The target is a DsrE family protein, with this sequence: MSSKLLVIIASGERETARTGLMYARNALRNGWMEDVKVVFFGPSESLVVEDDEVAGMARDVALAGESFACKAISDREGLSEGIGRLGVKVEYVGSIISNLIKDGYAPMVW

The starting binder is a nanobody, numbered straight along its chain: DVQLQESGGGLVQAGGSLRLSCAASGSTSSIIIMGWWRQAPGKEREFVARIRRGGRTGLADSVKGRFTISIDSAENTLALQMNRLKPEDTAVYYCFALNDDPYWGQGTQVTVSS

The predicted pose of the binder on its target:
């Protein structure tokens, strides 16, 4: 069974995204998993820039572990600089997600 | 209230080595992660290496095989051994510590000439 986790935060629903980020932050800080990667992919990319609490949680997660956001969406929406300031890498995430799953990361989507 | 002081930065030729140190003081018993981030001019600060309580380490892909992170828990001193340095490694390197709050050092400049 995998002890490596891929947390995809897709939802633009504030409480859903917060819950996913809360879990990721706790898992990273408490060492519950061998590794935790976080990917922002979807409406969450606007939310993470625009909502101060979600932005703060994203920053906390990026400090404790590796985080990515989809470049295609963030560039299209003009969000890339704001996302980058949180410590989140703006990258084309399709291959990143696929390769992590192939490397044994268990995916969960919020 | 954790204080971090970096040392060991400087100018080095490509292919060379440097060892960065970071001395931690203050309320250090609650630290769960220590590490290094770097920032090149005009770029975002990026992750380089971290070490968790318990000794598990993580390195950025760009430095795997070249950099080694270690900690002397008796001295609360974090080290980053940087080998086979490249011009692309030129940046200000920041020591980082995390408990409930993040703590940053002042940064030390590493310049790799070709």
């Amino acid at each position: 069974m995998s002890s490596k986790l891929l947390v995809i935060i897709a939802s633009g629903e504030r409480e859903t995204a917060r819950t996913g980020l809360m879990y990721a932050r706790n898992a990273l800080r408490n060492g519950w998993m061998e590794d935790v990667k976080v990917v922002f992919f979807g409406p969450s990319e606007s939310l993470v820039v625009e909502d101060d609490e979600v932005a703060g949680m994203a920053r906390d997660v990026a400090l404790a572990g590796e985080s990515f956001a989809c470049k295609a969406i963030s560039d299209r929406e003009g969000l890339s600089e704001g996302i980058g300031r949180l410590g989140v890498k703006v990258e084309y995430v399709g291959s990143i997600i696929s390769n992590l799953i192939k490397d044994g990361y268990a995916p969960m989507v919020w | 209230d954790v204080q971090l002081q970096e040392s060991g930065g400087g100018l080095v030729q490509a292919g060379g080595s440097l060892r960065l140190s970071c001395a931690a003081s203050g309320s250090t018993s609650s630290i769960i992660i220590m590490g290094w981030w770097r920032q090149a001019p005009g770029k975002e600060r990026e992750f380089v290496a971290r070490i968790r309580r318990g000794g598990r380490t993580g390195l950025a892909d760009s430095v795997k095989g070249r950099f080694t992170i270690s900690i002397d828990s008796a001295e609360n001193t974090l080290a980053l051994q940087m080998n086979r340095l490249k011009p692309e490694d030129t940046a200000v390197y920041y020591c980082f510590a995390l408990n409930d709050d993040p703590y940053w050092g002042q940064g030390t400049q590493v310049t790799v000439s070709s």

All structures here are computer models, and every effect on binding is predicted from them, not measured.

## Design 1

Is the target predicted to be bound less tightly after Gly54Lys in the binder's CDR2? Yes, less tightly. The starting nanobody has no reliable docking position, and replacing glycine with a long, positive side chain does not give it one. No contact explains the decline, and the starting sequence remains the reference.

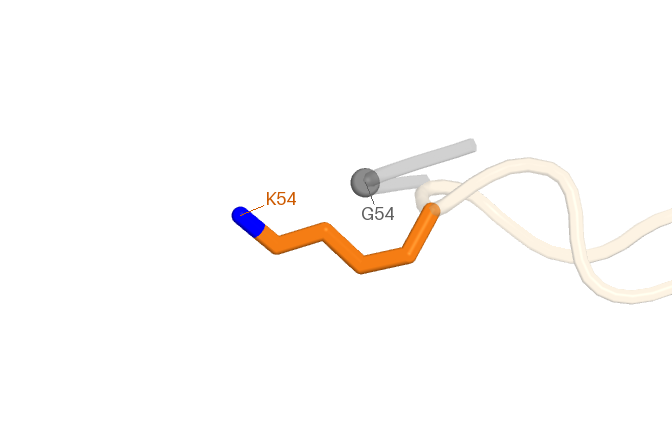
Gly54Lys, with no target residue near enough to draw; close-ups show the old side chain in gray, the new one in orange and target residues in blue. In every panel, a dashed line is a polar contact in that particular model; only those that persist from model to model count as bonds in the text.

## Design 2

Is Leu98Phe, in CDR3, a predicted upgrade? No, a downgrade. Phenylalanine is larger and more rigid than leucine, but the binder's placement is uncertain with either, so the cause is unclear. The mutation is dropped.

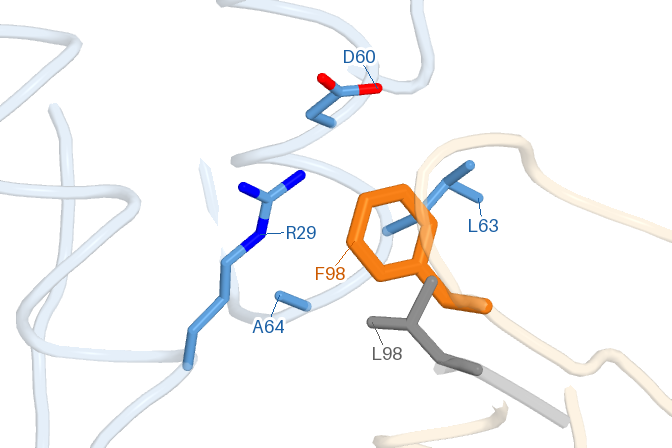
Leu98Phe with target Arg29, Asp60, Leu63 and Ala64.

## Design 3

Would Arg52Thr, in CDR2, tighten or loosen the modelled grip on the target? Tighten it. The binder now settles into a definite position, with Thr52 brushing target Leu28 and Gly31. Such light contact suggests that the benefit comes mostly from removing a bulky, charged arginine. This design becomes the reference.

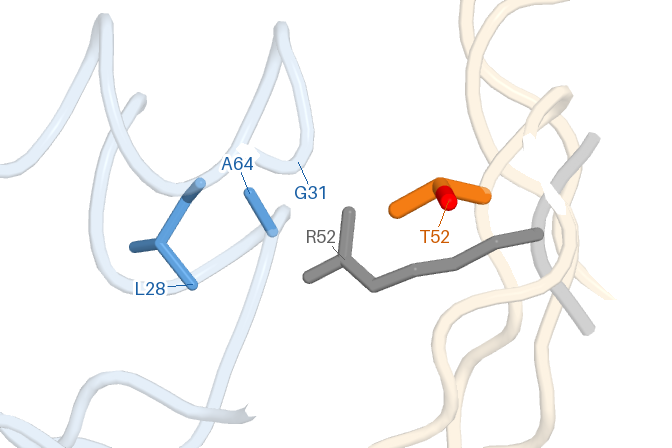
Arg52Thr with target Leu28, Gly31 and Ala64.

## Design 4

Would Ile32Val, in CDR1, be a gain or a loss for predicted binding? A large loss. Ile32 rests against target Arg29, and with valine, one carbon shorter, the binder no longer docks convincingly. The interface may be too fragile at this stage to spare even a little packing. Ile32 stays.

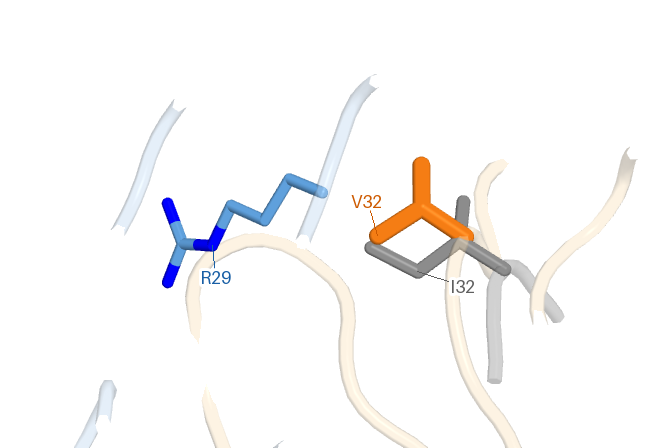
Ile32Val beside target Arg29.

## Design 5

Should we expect the target to be held less tightly after Arg50His in CDR2? Yes, far less tightly. Arg50 lies against target Ala64 and hydrogen-bonds to its backbone, whereas the histidine variant has no dependable placement. Shorter and mostly uncharged, histidine probably cannot reproduce arginine's reach and bonding. The reference is unchanged.

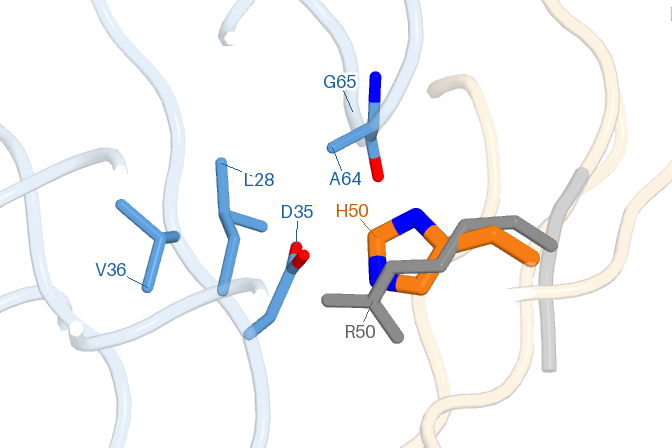
Arg50His with target Leu28, Asp35, Val36, Ala64 and Gly65.

## Design 6

Is Pro102Val, in CDR3, an upgrade in the models? Yes, an upgrade. Both residues touch target Leu63, on a helix, so the visible difference lies elsewhere. Binder Trp37 gains a hydrogen bond to the Leu63 backbone, Leu98 meets Leu63, and Phe47 meets target Ala64. Removing proline's backbone constraint may let this face of the nanobody settle closer. Val102 joins Thr52 in the reference.

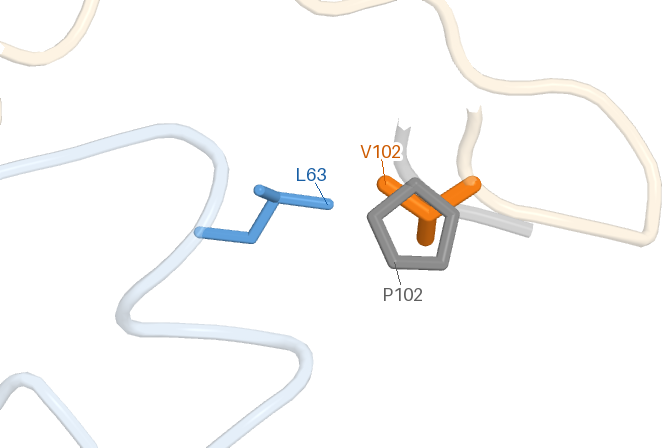
Pro102Val beside target Leu63.

## Design 7

Would Ile32Val, Arg56Phe and Leu98Ile together tighten or loosen the predicted grip? Tighten it. Val32 only grazes target Arg29, where isoleucine packed more fully, and Ile98 keeps leucine's contacts with Arg29 and Leu63. In CDR2, Arg56 lay against target Gly31 and Met33 and hydrogen-bonded to the Gly31 backbone; Phe56 leans on Glu34 instead.

Binder Ile33, Arg50 and Thr52 all gain packing against target Leu28. That may outweigh losing the salt bridge from binder Glu46 to target Lys89 and the backbone hydrogen bond from binder Leu59 to target Lys37. No single mutation can be credited, but Val32, so damaging earlier, is tolerated in this setting. All three enter the reference.

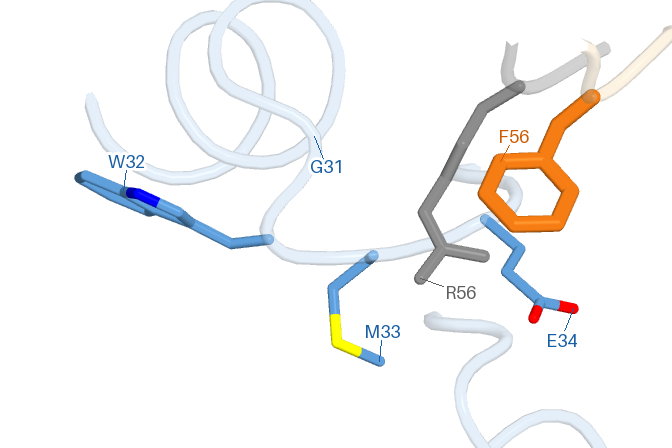
Arg56Phe with target Gly31, Trp32, Met33 and Glu34.

## Design 8

Would combining Ile33Thr, Phe56Leu and Leu59Phe be a gain or a loss for computed binding? A heavy loss. In the reference, CDR1's Ile33 nestles against target Leu28, Arg29 and Ala64, Phe56 touches Glu34, and CDR2's Leu59 just reaches Glu66. The variant has no trustworthy docking position. A smaller, polar threonine may suit the greasy surroundings of position 33 poorly, but the three effects cannot be separated. None is kept.

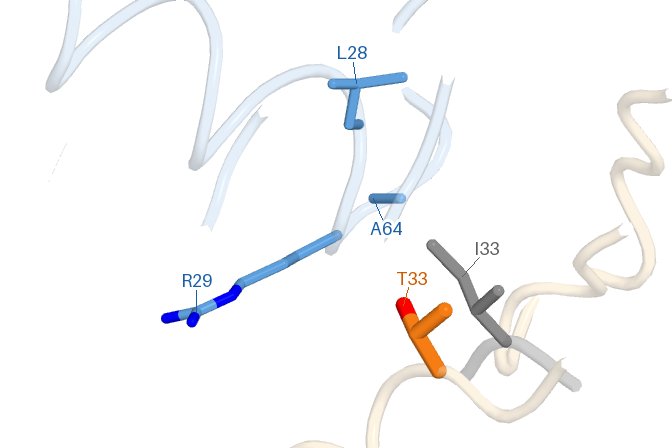
Ile33Thr with target Leu28, Arg29 and Ala64.

## Design 9

Is the target predicted to be bound less tightly after Gly54Lys on the present reference? No, more tightly. Gly54 had no lasting contact, while Lys54 lies against target Gly31 and hydrogen-bonds to its backbone. Binder Phe56 also picks up target Met33, though Ile98 lets go of Arg29. The mutation that hurt in design 1 probably helps now because CDR2 is held beside this target loop. Lys54 is carried into the reference.

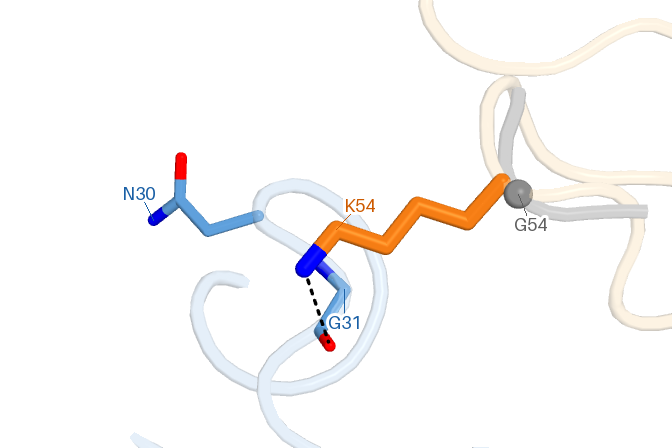
Gly54Lys with target Asn30 and Gly31.

## Design 10

Is Arg50Tyr expected to be an upgrade? No, a severe downgrade. Arg50 now packs against target Leu28 and Ala64, hydrogen-bonds to the Ala64 backbone and forms a salt bridge with Asp35, on a strand. With tyrosine, the binder's placement becomes uncertain. A stiff, neutral ring presumably cannot replace a flexible chain with a positive tip, so Arg50 stays.

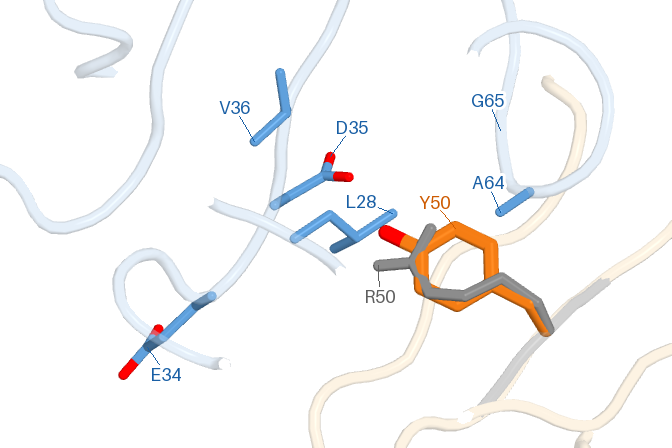
Arg50Tyr laid onto the earlier design's pose, with target Leu28, Glu34, Asp35, Val36, Ala64 and Gly65.

## Design 11

Would Ile33Gln tighten or loosen the computed hold on the target? Loosen it greatly. Ile33 spans two target helices, touching Leu28 and Arg29 on one and Ala64 on the other, and glutamine leaves no credible complex. Its polar amide is probably a poor match for this largely nonpolar spot, as threonine may have been in design 8. The reference keeps Ile33.

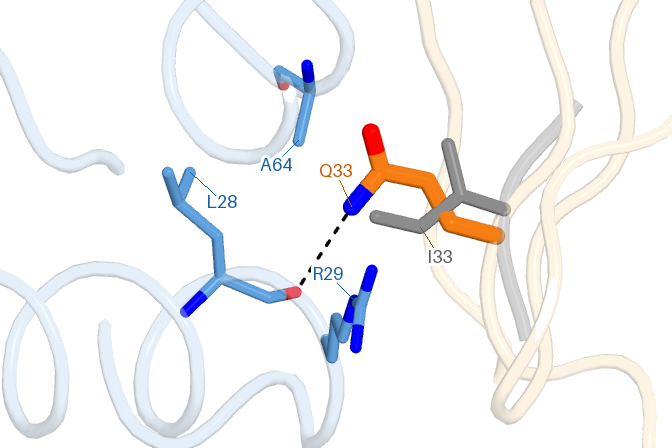
Ile33Gln with target Leu28, Arg29 and Ala64.

## Design 12

Would Phe56Leu alone be a gain or a loss for modelled binding? A large loss. Phe56 covers target Met33 and Glu34, but leucine touches only Glu34, and binder Lys54 loses its hydrogen bond to the Gly31 backbone. The broad ring seems to fit this loop better than a branched side chain does. The mutation is discarded.

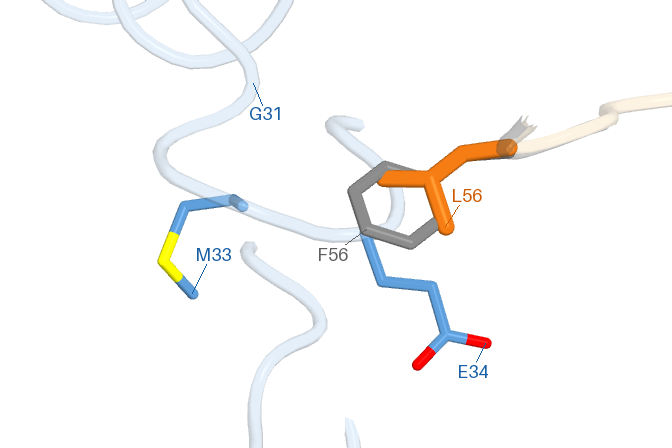
Phe56Leu with target Gly31, Met33 and Glu34.

## Design 13

Do the models have the target bound less tightly after Val32Glu, Arg50Trp and Phe56Asn? Yes, much less tightly. Val32 touched target Arg29, Arg50 linked Leu28, Asp35 and Ala64, and Phe56 covered Met33 and Glu34; the variant cannot be placed reliably. Glutamate might in principle pair with Arg29, but its own effect is hidden here. Given designs 5 and 10, losing Arg50 could be enough to explain the result. The reference stands.

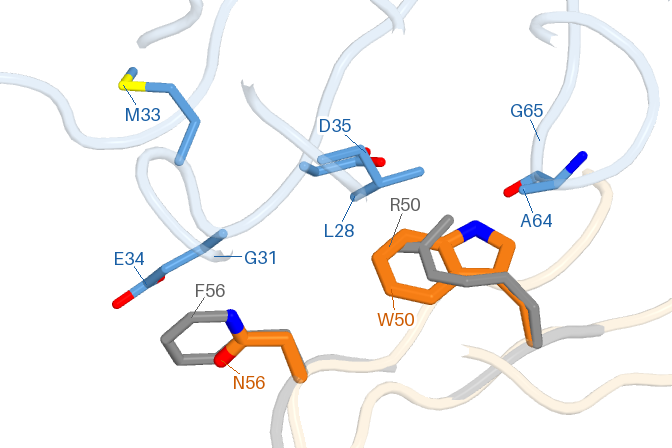
Arg50Trp and Phe56Asn laid onto the earlier design's pose, with target Leu28, Gly31, Met33, Glu34, Asp35, Ala64 and Gly65.

## Design 14

Do Leu59Val, Phe96Pro and Val102Ile add up to a predicted upgrade? No, a steep downgrade. Leu59 only skimmed target Glu66, while Phe96 and Val102 in CDR3 both pressed on Leu63. After the mutations, no convincing docking position remains. Proline is a plausible culprit, since it removes an aromatic ring and can disrupt the strand leading into CDR3, but this design does not isolate it. All three are dropped.

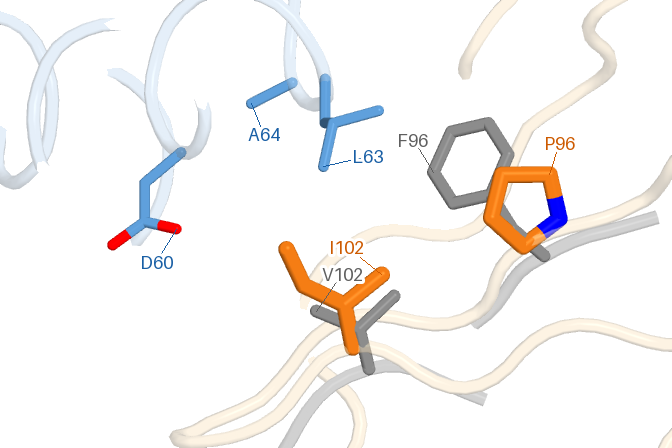
Val102Ile and Phe96Pro with target Asp60, Leu63 and Ala64.

## Design 15

Would Phe56Asp be expected to tighten or loosen the grip? Loosen it. Aspartate still touches target Glu34 but gives up Met33, and it places one negative charge near another. Lost packing and repulsion probably both contribute, although the contacts do not explain why leucine fared worse still. Phe56 stays.

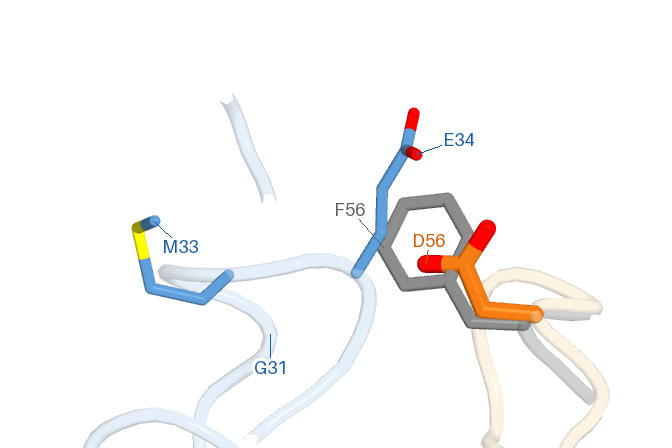
Phe56Asp with target Gly31, Met33 and Glu34.

## Design 16

Would Lys54Gln be a gain or a loss for predicted binding? Neither one. Glutamine still lies against target Gly31 but lacks lysine's hydrogen bond to that backbone. This suggests that, in the docked binder, a side chain touching the loop matters more than the charge or the bond. The reference keeps Lys54.

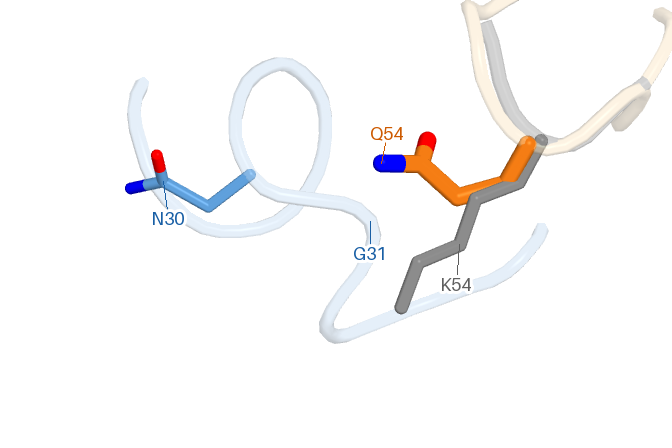
Lys54Gln with target Asn30 and Gly31.

## Design 17

Is the target computed to be bound less tightly after Phe96Ser? Yes, far less tightly. Phe96 sits against target Leu63, whereas the small, polar serine makes no consistent contact. Binder Trp37 also loses its hydrogen bond to the Leu63 backbone, Phe47 leaves target Ala64, and Ile33 leaves Arg29. New contacts of Trp37 with target Ala62 and Ile98 with Ala64 do not compensate. The ring appears to hold the surrounding interface in register, and it is retained.

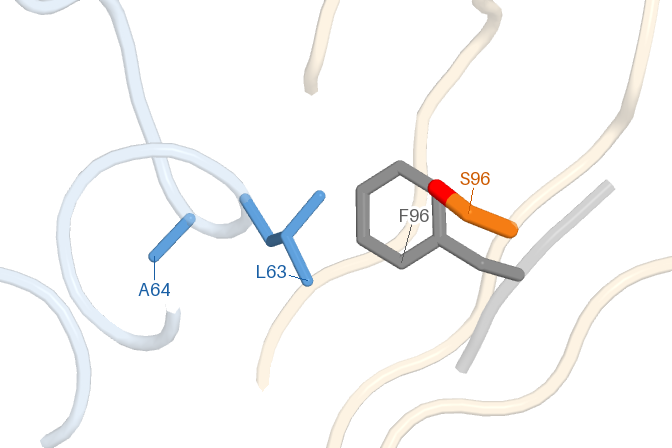
Phe96Ser with target Leu63 and Ala64.

## What the target wants

The best design overall is design 9, which carries Ile32Val, Arg52Thr, Gly54Lys, Arg56Phe, Leu98Ile and Pro102Val. It has a confidently modelled interface and is predicted to bind far better than the starting nanobody.

Its sequence is: DVQLQESGGGLVQAGGSLRLSCAASGSTSSIVIMGWWRQAPGKEREFVARITRKGFTGLADSVKGRFTISIDSAENTLALQMNRLKPEDTAVYYCFAINDDVYWGQGTQVTVSS

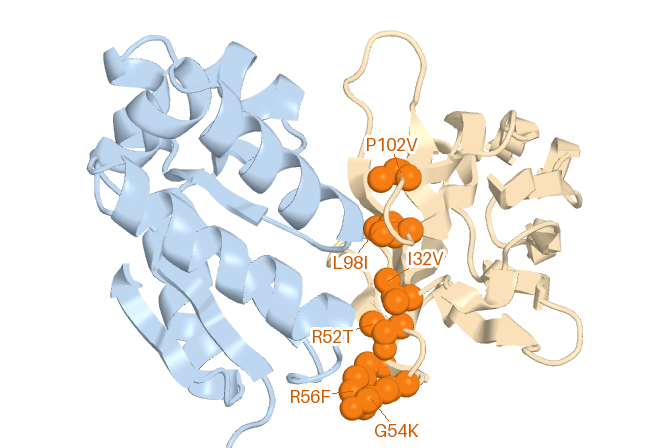
The whole final complex, with the target in pale blue, the binder in pale orange and side chains that differ from the start as orange spheres.

The predictions favor a hydrophobic cradle for target Leu63, built from binder Phe96, Ile98 and Val102 with framework Trp37 and Trp104. Position 96 appears to need a large nonpolar side chain, and valine does better than proline at 102. The framework extends this surface, with Phe47 along target Ala64, Gly65 and Glu66, and Ala60 and Asp61 at Glu66.

Around target Leu28 and Ala64, the models favor nonpolar isoleucine at binder position 33, compact threonine at 52, and arginine at 50, which reaches both target Asp35 and the Ala64 backbone. Along the target loop from Gly31 to Glu34, they favor phenylalanine at 56 and either lysine or glutamine at 54.

The predictions argue against aromatic replacements for binder Arg50, polar residues at 33 or 96, arginine at 52, and leucine or aspartate at 56. Positions 32 and 54 depend on context: Val32 and Lys54 each weaken predicted binding early on, yet both belong to the best design.